Substitutions in a minibinder against a YCII-related domain-containing protein

The starting design was an 88-residue helical minibinder, modelled against a YCII-related domain-containing protein. Nothing here was measured: every structure and every effect on binding is a prediction.

Target sequence: MASGAVTVPPGKYEFLVVVHDKPGMLEKRLEVRGQHFDNMKPNVESGNWKMGGAILNSVPKDDSPSSLDFAGSTLVCIADSVEQVRENLSKDIYATSGVWDMDKVQIYPFKAAFRFN

Starting design: SKLSKEEKEALISLIEEKTKGMKAKKVTVSELVNITQAALAKLGKGDKFNEEFLAGAVIMAMPHFKDEKNIAYNKIVDYIAETIYNYN

Predicted starting complex, target first:
């Protein structure tokens, strides 16, 4: 039935984002993580953020939450430009608290072929 | 699933109890995550789900907010529990 095809509004583009944490920021990430989840709500509700997750330094050893070795964040989003994506990311608690290395954020124009669960 | 069907139903009941009277429009993602984690902990499953996954489950339930007055009344808890039950 559903093919997983993605529809993007006219004049808008998809972007793939990869942003790594600055060195030594794991404790800060965990401290403000709840605020980051709250920051995501408007973007998810608007449909601007289509996929998101944590980047890990390695494949987890097991299913336990403690096996997650966080290294950063990723997302797929809808925007007008790379500059708009960067501006939106800069408002997140992870950016304002210094968790994300925003000077090295990677933002790629992106064309999603499918999204399945 | 990391939950039995009986545990899924218990999870629903625990979250509904904690969200009774809460307005969906005013609740934060982190509040619902904390409530859900506490309910899972009561079921002996507190160490089985990471907070990023729980945040995802809460966020995916958001399109099902139909009544801003009461989270439990709007069946959003059912969507959260179903997401948790089906995830591996």
């Amino acid at each position: 039935m559903a093919s997983g095809a993605v529809t993007v509004p006219p004049g808008k583009y998809e972007f793939l984002v990869v942003v790594h944490d600055k060195p030594g920021m794991l404790e800060k990430r965990l401290e403000v993580r709840g605020q980051h989840f709250d920051n995501m709500k408007p973007n998810v509700e608007s449909g601007n953020w289509k996929m998101g997750g944590a980047i890990l330094n390695s494949v987890p050893k097991d299913d336990s939450p403690s096996s997650l070795d966080f290294a950063g964040s990723t997302l797929v989003c809808i925007a007008d430009s790379v500059e708009q994506v960067r501006e939106n990311l800069s408002k997140d608690i992870y950016a304002t608290s210094g968790v994300w290395d925003m000077d090295k954020v990677q933002i790629y124009p992106f064309k999603a072929a499918f999204r399945f669960n | 699933s990391k939950l039995s069907k009986e545990e899924k139903e218990a999870l629903i009941s625990l979250i509904e109890e904690k969200t009774k009277g809460m307005k969906a429009k005013k609740v934060t993602v982190s509040e619902l995550v904390n409530i859900t984690q506490a309910a899972l902990a009561k079921l002996g499953k507190g160490d089985k789900f990471n907070e990023e996954f729980l945040a995802g489950a809460v966020i995916m339930a958001m399109p099902h907010f139909k009544d801003e007055k009461n989270i439990a009344y709007n069946k959003i808890v059912d969507y959260i529990a179903e997401t948790i039950y089906n995830y591996n």

The binder laid its second and third helices against a helical stretch of the target running from Arg33 to Val44. On helix 2, Val29 packed against target Phe37 and Lys41, and Ser30 sat on target Gly34. Both made backbone hydrogen bonds to target Asp38, which also bonded to the serine side chain. On helix 3, Glu51 and Glu52 formed salt bridges with target Arg33 and touched Phe37, with Glu52 also reaching target Phe70. Further along, binder Ala55 rested on target Phe37, Ile59 on Met40 and Val44, and Met62 on Lys41. Binder Asn50, in the loop before helix 3, lay against target Pro65 and Leu68.

The first mutant, V29A+S30V, was far less likely to bind, by the model, and could not be placed reliably on the target. Alanine shortened the side chain that had covered target Phe37 and Lys41, while valine removed the hydroxyl that had bonded to Asp38. Either loss could have mattered, and this mutant did not separate them. The starting design remained the baseline, the best design so far.

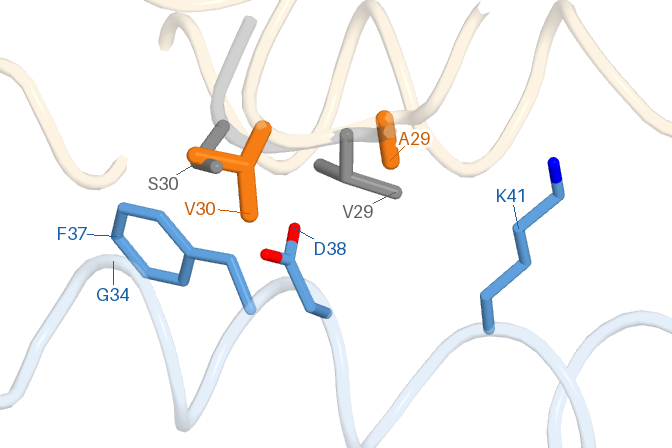
V29A+S30V laid onto the earlier pose, with old side chains in gray, new ones in orange, and target Gly34, Phe37, Asp38 and Lys41 in blue. Each close-up shows one of several predicted models, with close polar atoms joined by dashes; the description keeps to bonds found in a majority of the models.

With E52W, computed binding went down. The glutamate had paired with target Arg33 while lying against Phe37 and Phe70. Tryptophan might seem suited to those aromatic neighbours, but it is much larger and cannot form a salt bridge. No dependable binding arrangement emerged, and the substitution was dropped.

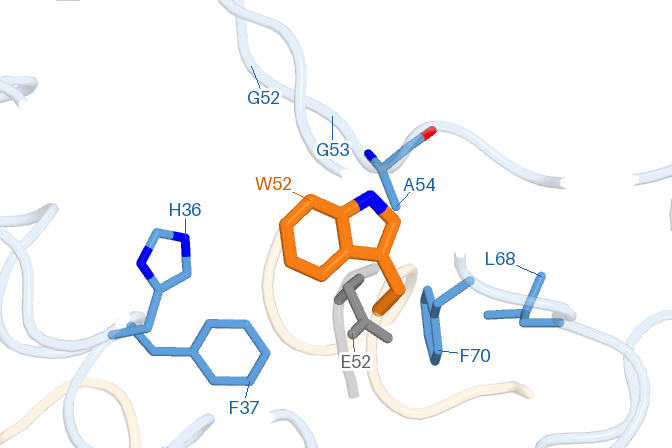
E52W among target residues including His36, Phe37, Leu68 and Phe70.

I59L made the design more likely to bind, by the model. Leucine kept the helix 3 contacts with target Met40 and Val44 and added Lys41, while binder Lys2 came to rest on target Asp63. Leucine is the same size as isoleucine but branches further from the backbone, which probably suited both the helix and the shape of this nonpolar patch. This mutant became the baseline.

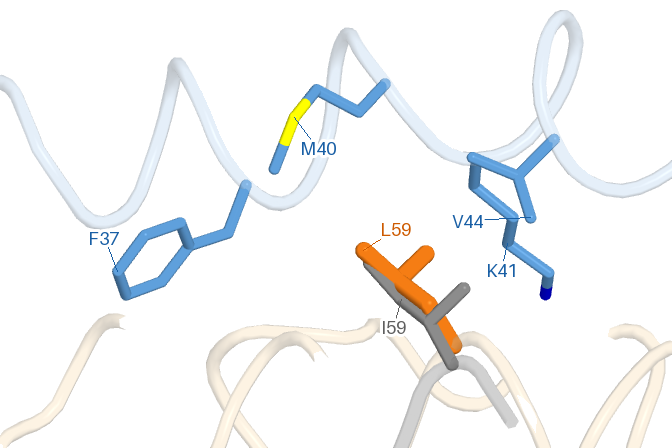
I59L with target Phe37, Met40, Lys41 and Val44.

Computed binding went down with A55M. Alanine, on helix 3, had touched only target Phe37, whereas methionine reached Met40 as well. The added contact brought no benefit, perhaps because a long side chain kept the helix from sitting as closely over the ring. Ala55 was retained.

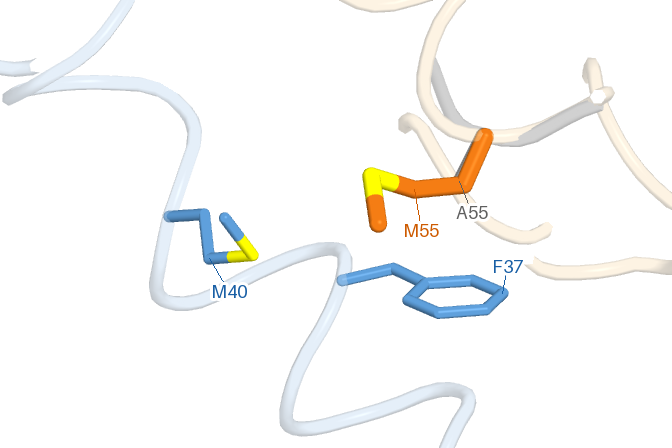
A55M beside target Phe37 and Met40.

K2H left computed binding about the same. Lys2, in the loop at the binder's N-terminus, had leaned on target Asp63, and histidine made no lasting contact with the target. That peripheral interaction therefore seemed to contribute little. The baseline kept its lysine.

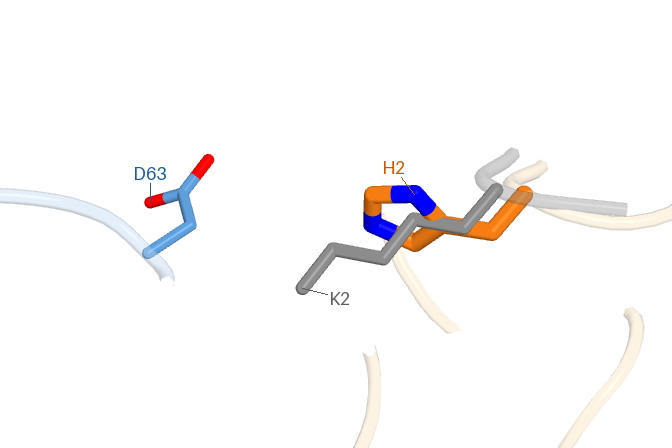
K2H and target Asp63.

E52V sent computed binding sharply down. In the baseline, Glu52 lay against target Arg33 and Phe70 and formed a salt bridge with the arginine; the valine mutant had no well-defined position on the target. Valine is short, uncharged and a poorer helix former. Since a large and a small nonpolar residue had both done worse here, the lost charge was the likeliest common cause.

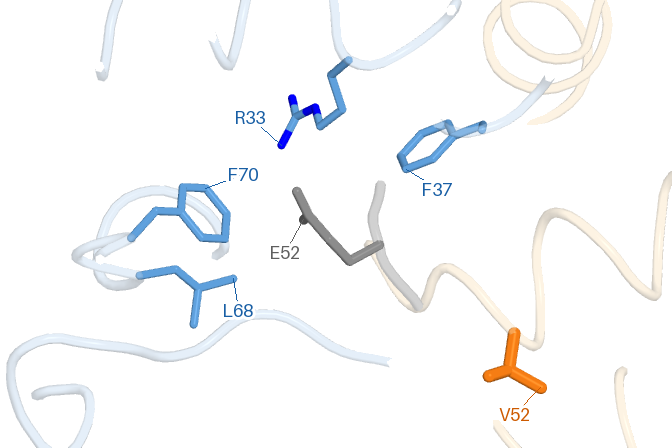
E52V superimposed on the earlier pose, with target Arg33, Phe37, Leu68 and Phe70.

The F49R mutant was much less likely to bind, by the model. Phe49, in the loop leading into helix 3, had only grazed target Pro65, so its target contacts did not explain why the complex became uncertain. The ring may have supported the binder's own loop in a way that a flexible, charged arginine could not.

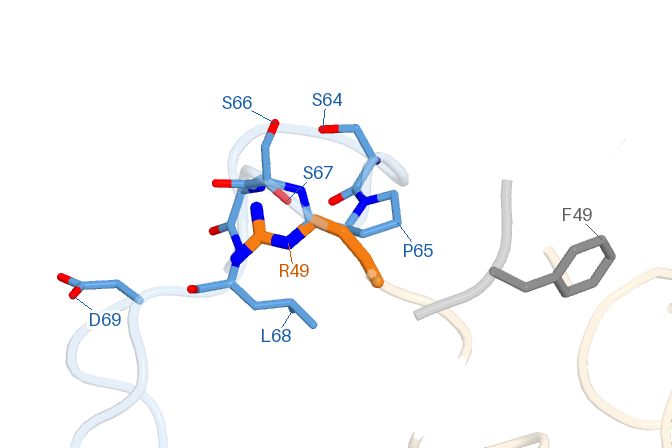
F49R laid onto the earlier pose, beside the target segment from Ser64 to Asp69.

With L59K, computed binding dropped steeply. Leucine had fitted against target Met40, Lys41 and Val44, and no trustworthy placement was found once it was replaced. Lysine would bring a positive charge onto a largely nonpolar patch and close to the target's own lysine, both plausible penalties. Leu59 stayed.

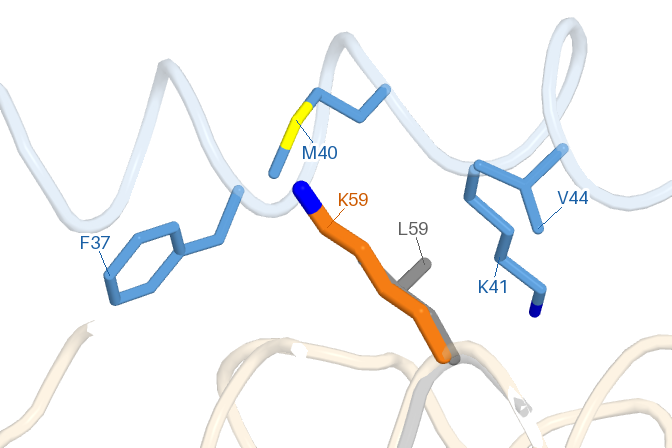
L59K overlaid on the earlier pose, with target Phe37, Met40, Lys41 and Val44.

E16R+M62F was about as likely to bind as the baseline, by the model. Position 16, on binder helix 1, had no persistent target contact as either glutamate or arginine. On helix 3, Phe62 kept the methionine's contact with target Lys41 and added Glu45. Binder Pro63 also gained target Val44, while binder Lys2 left Asp63. This end of the helix appeared to have room for an aromatic ring without clearly profiting from it, and neither substitution was carried forward.

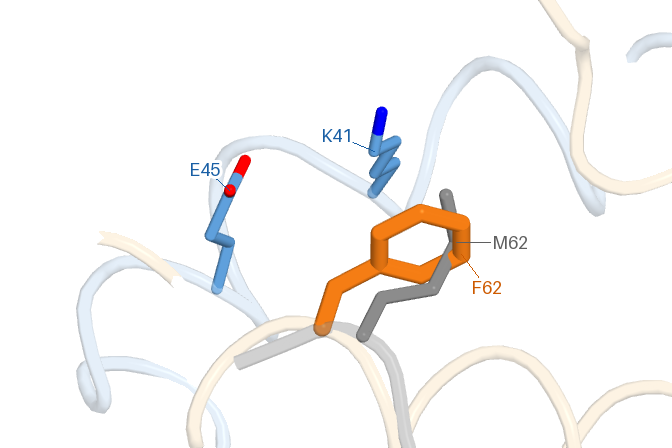
M62F with target Lys41 and Glu45.

For T28H+V29L, computed binding went far down. Thr28, in the loop just before helix 2, had only brushed target Asp38, whereas Val29 had packed against Phe37 and Lys41 and bonded to Asp38 through its backbone. The mutant's contacts could not be established. A longer side chain at 29 might have pushed that backbone away from the aspartate, but the histidine could also have been responsible.

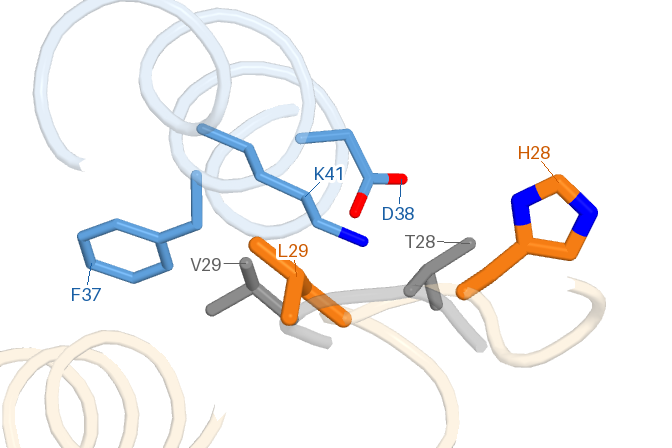
T28H+V29L near target Phe37, Asp38 and Lys41.

F49M+E52M made binding far less likely, by the model, and gave no convincing complex. It exchanged the ring at the edge of target Pro65 for a flexible chain and removed the charge paired with target Arg33. Methionine roughly matches glutamate in length, so the result fitted a need for charge at binder position 52, though the change at 49 prevented a clean reading.

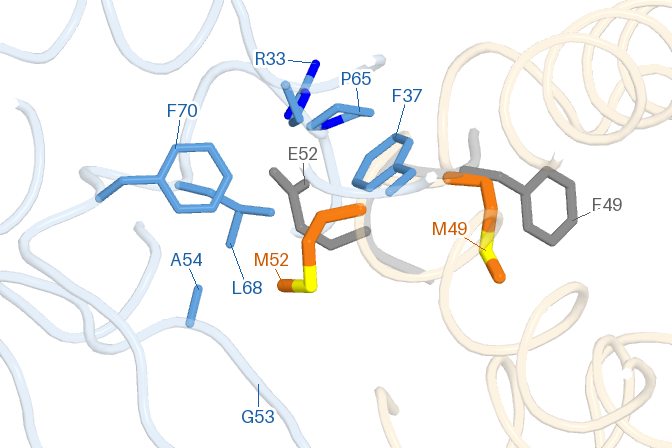
F49M+E52M with target residues including Arg33, Phe37, Pro65, Leu68 and Phe70.

Computed binding fell a long way with L59Y. Leucine's packing on target Met40, Lys41 and Val44 gave way to an unresolved arrangement. Tyrosine's rigid ring and polar tip were probably too much for the site. Taken with isoleucine and lysine, it suggested that this position was sensitive to shape as well as polarity.

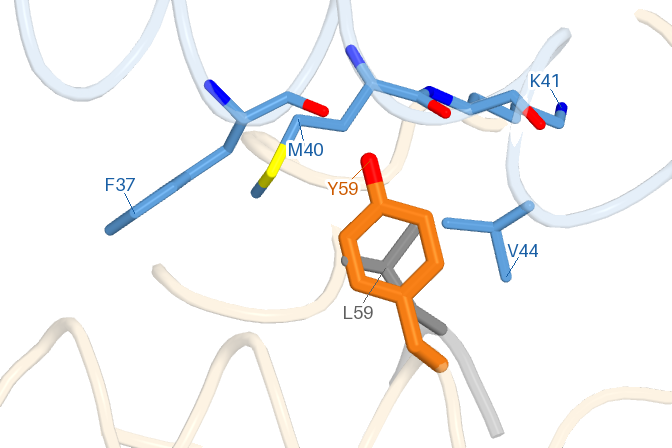
L59Y laid onto the earlier pose, against target Phe37, Met40, Lys41 and Val44.

N50V was also much less likely to bind, by the model. Asn50 had lain against target Pro65 and Leu68, and although valine looks compatible with such nonpolar partners, the mutant did not settle reliably on the target. Asparagine just ahead of a helix often caps it by hydrogen bonding to the backbone. Valine cannot do this, so it may have unsettled the turn carrying binder Glu51 and Glu52.

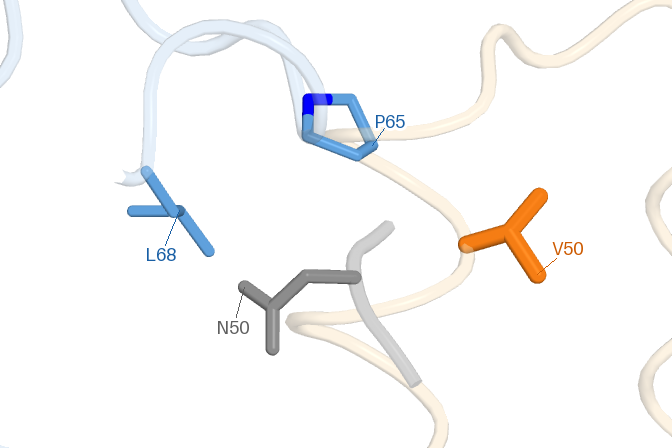
N50V superimposed on the earlier pose, with target Pro65 and Leu68.

V33D brought computed binding down heavily. Binder Val33, on helix 2, had made only glancing contact with target Phe37, and the aspartate mutant had no clear binding mode. So light a contact hardly accounted for the loss. More likely, a carboxylate was costly to bury beside the ring, or it destabilized the helix. The baseline still carried I59L alone.

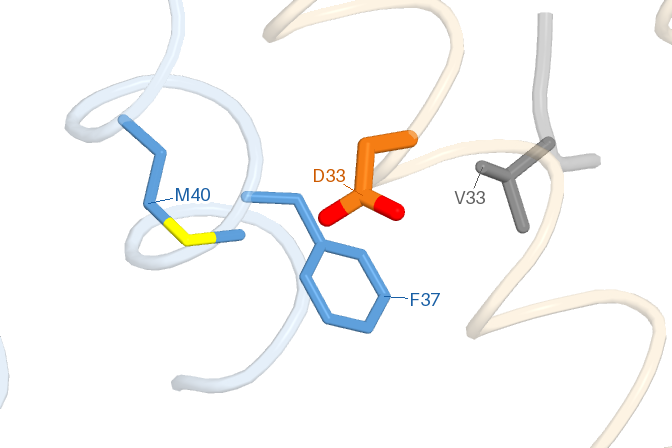
V33D overlaid on the earlier pose, with target Phe37 and Met40.

With T28K, computed binding went up. Where threonine had scarcely reached target Asp38, lysine packed against it. Elsewhere, binder Ala24 gained a backbone hydrogen bond to target Lys41, and binder Met62 and Pro63 picked up target Glu45 and Val44, respectively; binder Lys2 lost Asp63. A long, positive side chain plausibly suited the acidic neighbour, although no salt bridge was seen. The baseline became T28K+I59L.

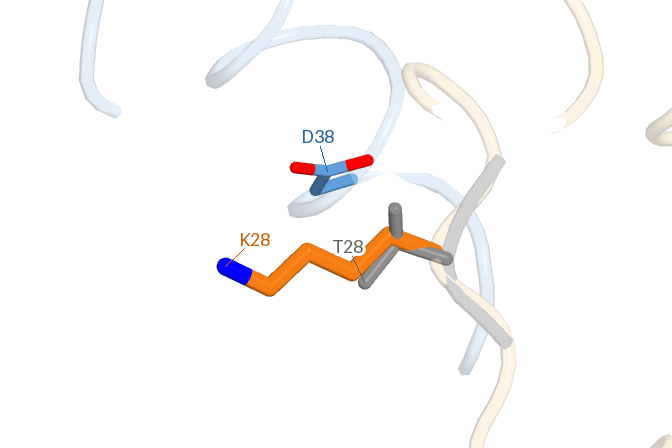
T28K beside target Asp38.

The A55R mutant was far less likely to bind, by the model. Alanine's methyl group had rested directly on target Phe37, and with arginine the binder's position became uncertain. As with methionine, bulk was the probable difficulty, perhaps made worse by a positive charge near target Arg33.

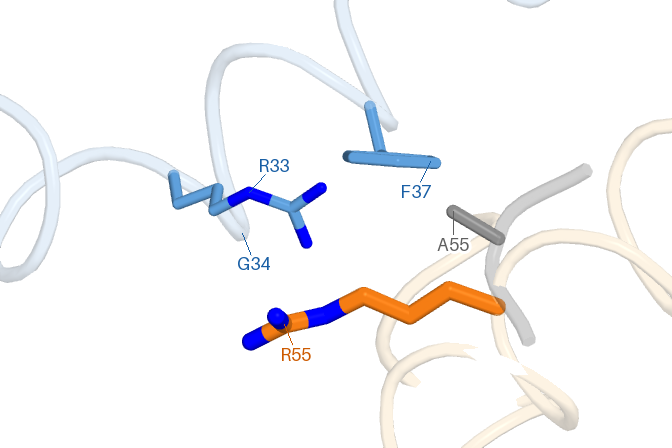
A55R with target Arg33, Gly34 and Phe37.

S30V, this time alone, drove computed binding far down and left no reliable complex. Serine had fitted against target Gly34 and bonded to Asp38 through both backbone and side chain. Valine lacks the hydroxyl and probably crowded the close approach that glycine allows. This substitution could thus have been enough to explain the loss with V29A+S30V, leaving the effect of V29A unknown.

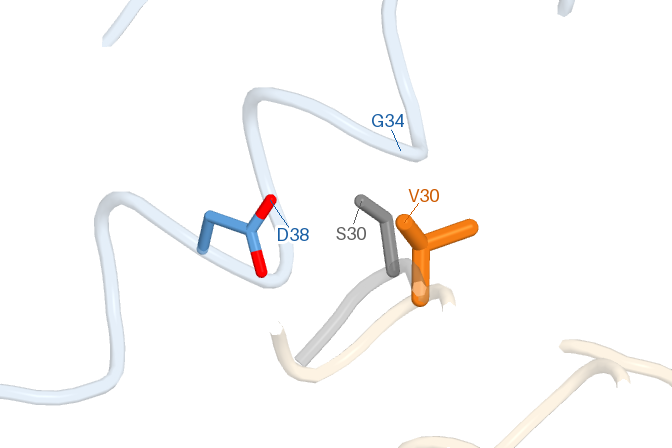
S30V next to target Gly34 and Asp38.

N50S+P63A was more likely to bind, by the model. Ser50 kept target Pro65 but gave up Leu68, and Ala63 only skimmed target Val44 and Glu45, where proline had packed. Backbone hydrogen bonds from binder Ala24 and Val27 to target Lys41 disappeared, as did the contact of binder Met62 with Glu45. The contacts therefore did not explain the gain. Serine, unlike valine, can cap a helix, and alanine favors a helix far more than proline does, so either might have steadied helix 3. Both entered the baseline.

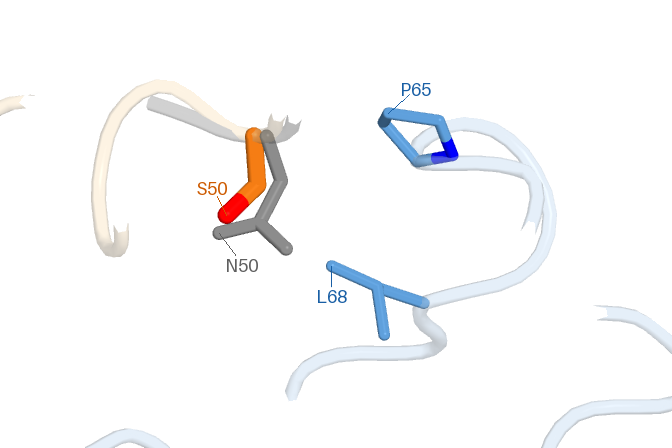
N50S with target Pro65 and Leu68.

Computed binding went down with A55L. Like methionine, leucine added target Met40 to the alanine's contact with Phe37, and here binder Glu52 also stopped packing against target Arg33. Every larger residue tried at 55 had done worse, suggesting that extra volume disturbed the seating of helix 3. Alanine was kept.

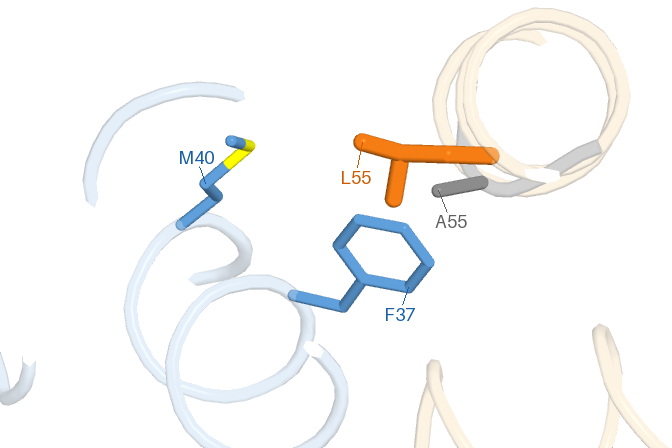
A55L against target Phe37 and Met40.

The best design overall was T28K+N50S+I59L+P63A. It was far more likely to bind than the start, by the model, and its interface was predicted with confidence.

Final design: SKLSKEEKEALISLIEEKTKGMKAKKVKVSELVNITQAALAKLGKGDKFSEEFLAGAVLMAMAHFKDEKNIAYNKIVDYIAETIYNYN

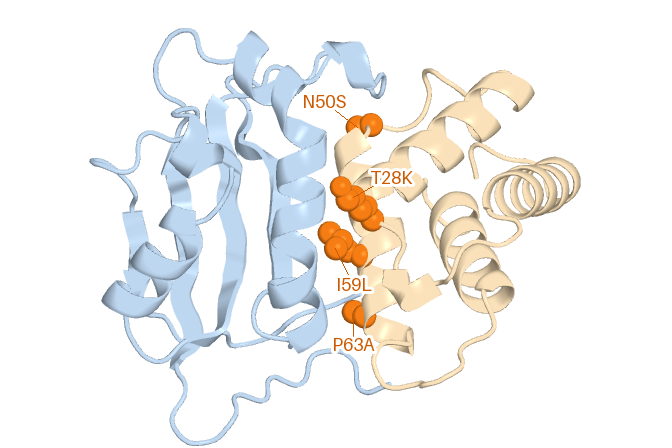
The whole final complex, with the target in pale blue, the binder in pale orange and the side chains that differ from the start as orange spheres.

The predictions favored a binder that fitted closely around target Phe37, with polar anchors on either side. Binder Val29, Val33 and Ala55 covered the ring with compact nonpolar side chains. Acidic Glu51 and Glu52 paired with target Arg33, while small, hydrogen-bonding Ser30 and the backbone of Val29 held target Asp38, with lysine preferred to threonine beside them at 28. At binder position 59, leucine was the best residue tried for target Met40, Lys41 and Val44. The predictions also favored keeping binder Phe49 and a small polar residue at 50, where serine was tested only together with Ala63. At the margins, binder Lys2 formed a salt bridge with target Asp63, Met62 touched target Lys41 and Lys66 touched target Glu45; positions 2 and 62 tolerated the replacements tried.

The changes to avoid, by the model, were added bulk at binder position 55, lysine or tyrosine at 59, loss of the acid at 52, valine at 30 or 50, aspartate at 33 and arginine at 49. Both mutants that replaced Val29 also fared badly, though neither changed it alone. Side chains that matched the size and polarity of their site served predicted binding better than ones that merely reached more of the target.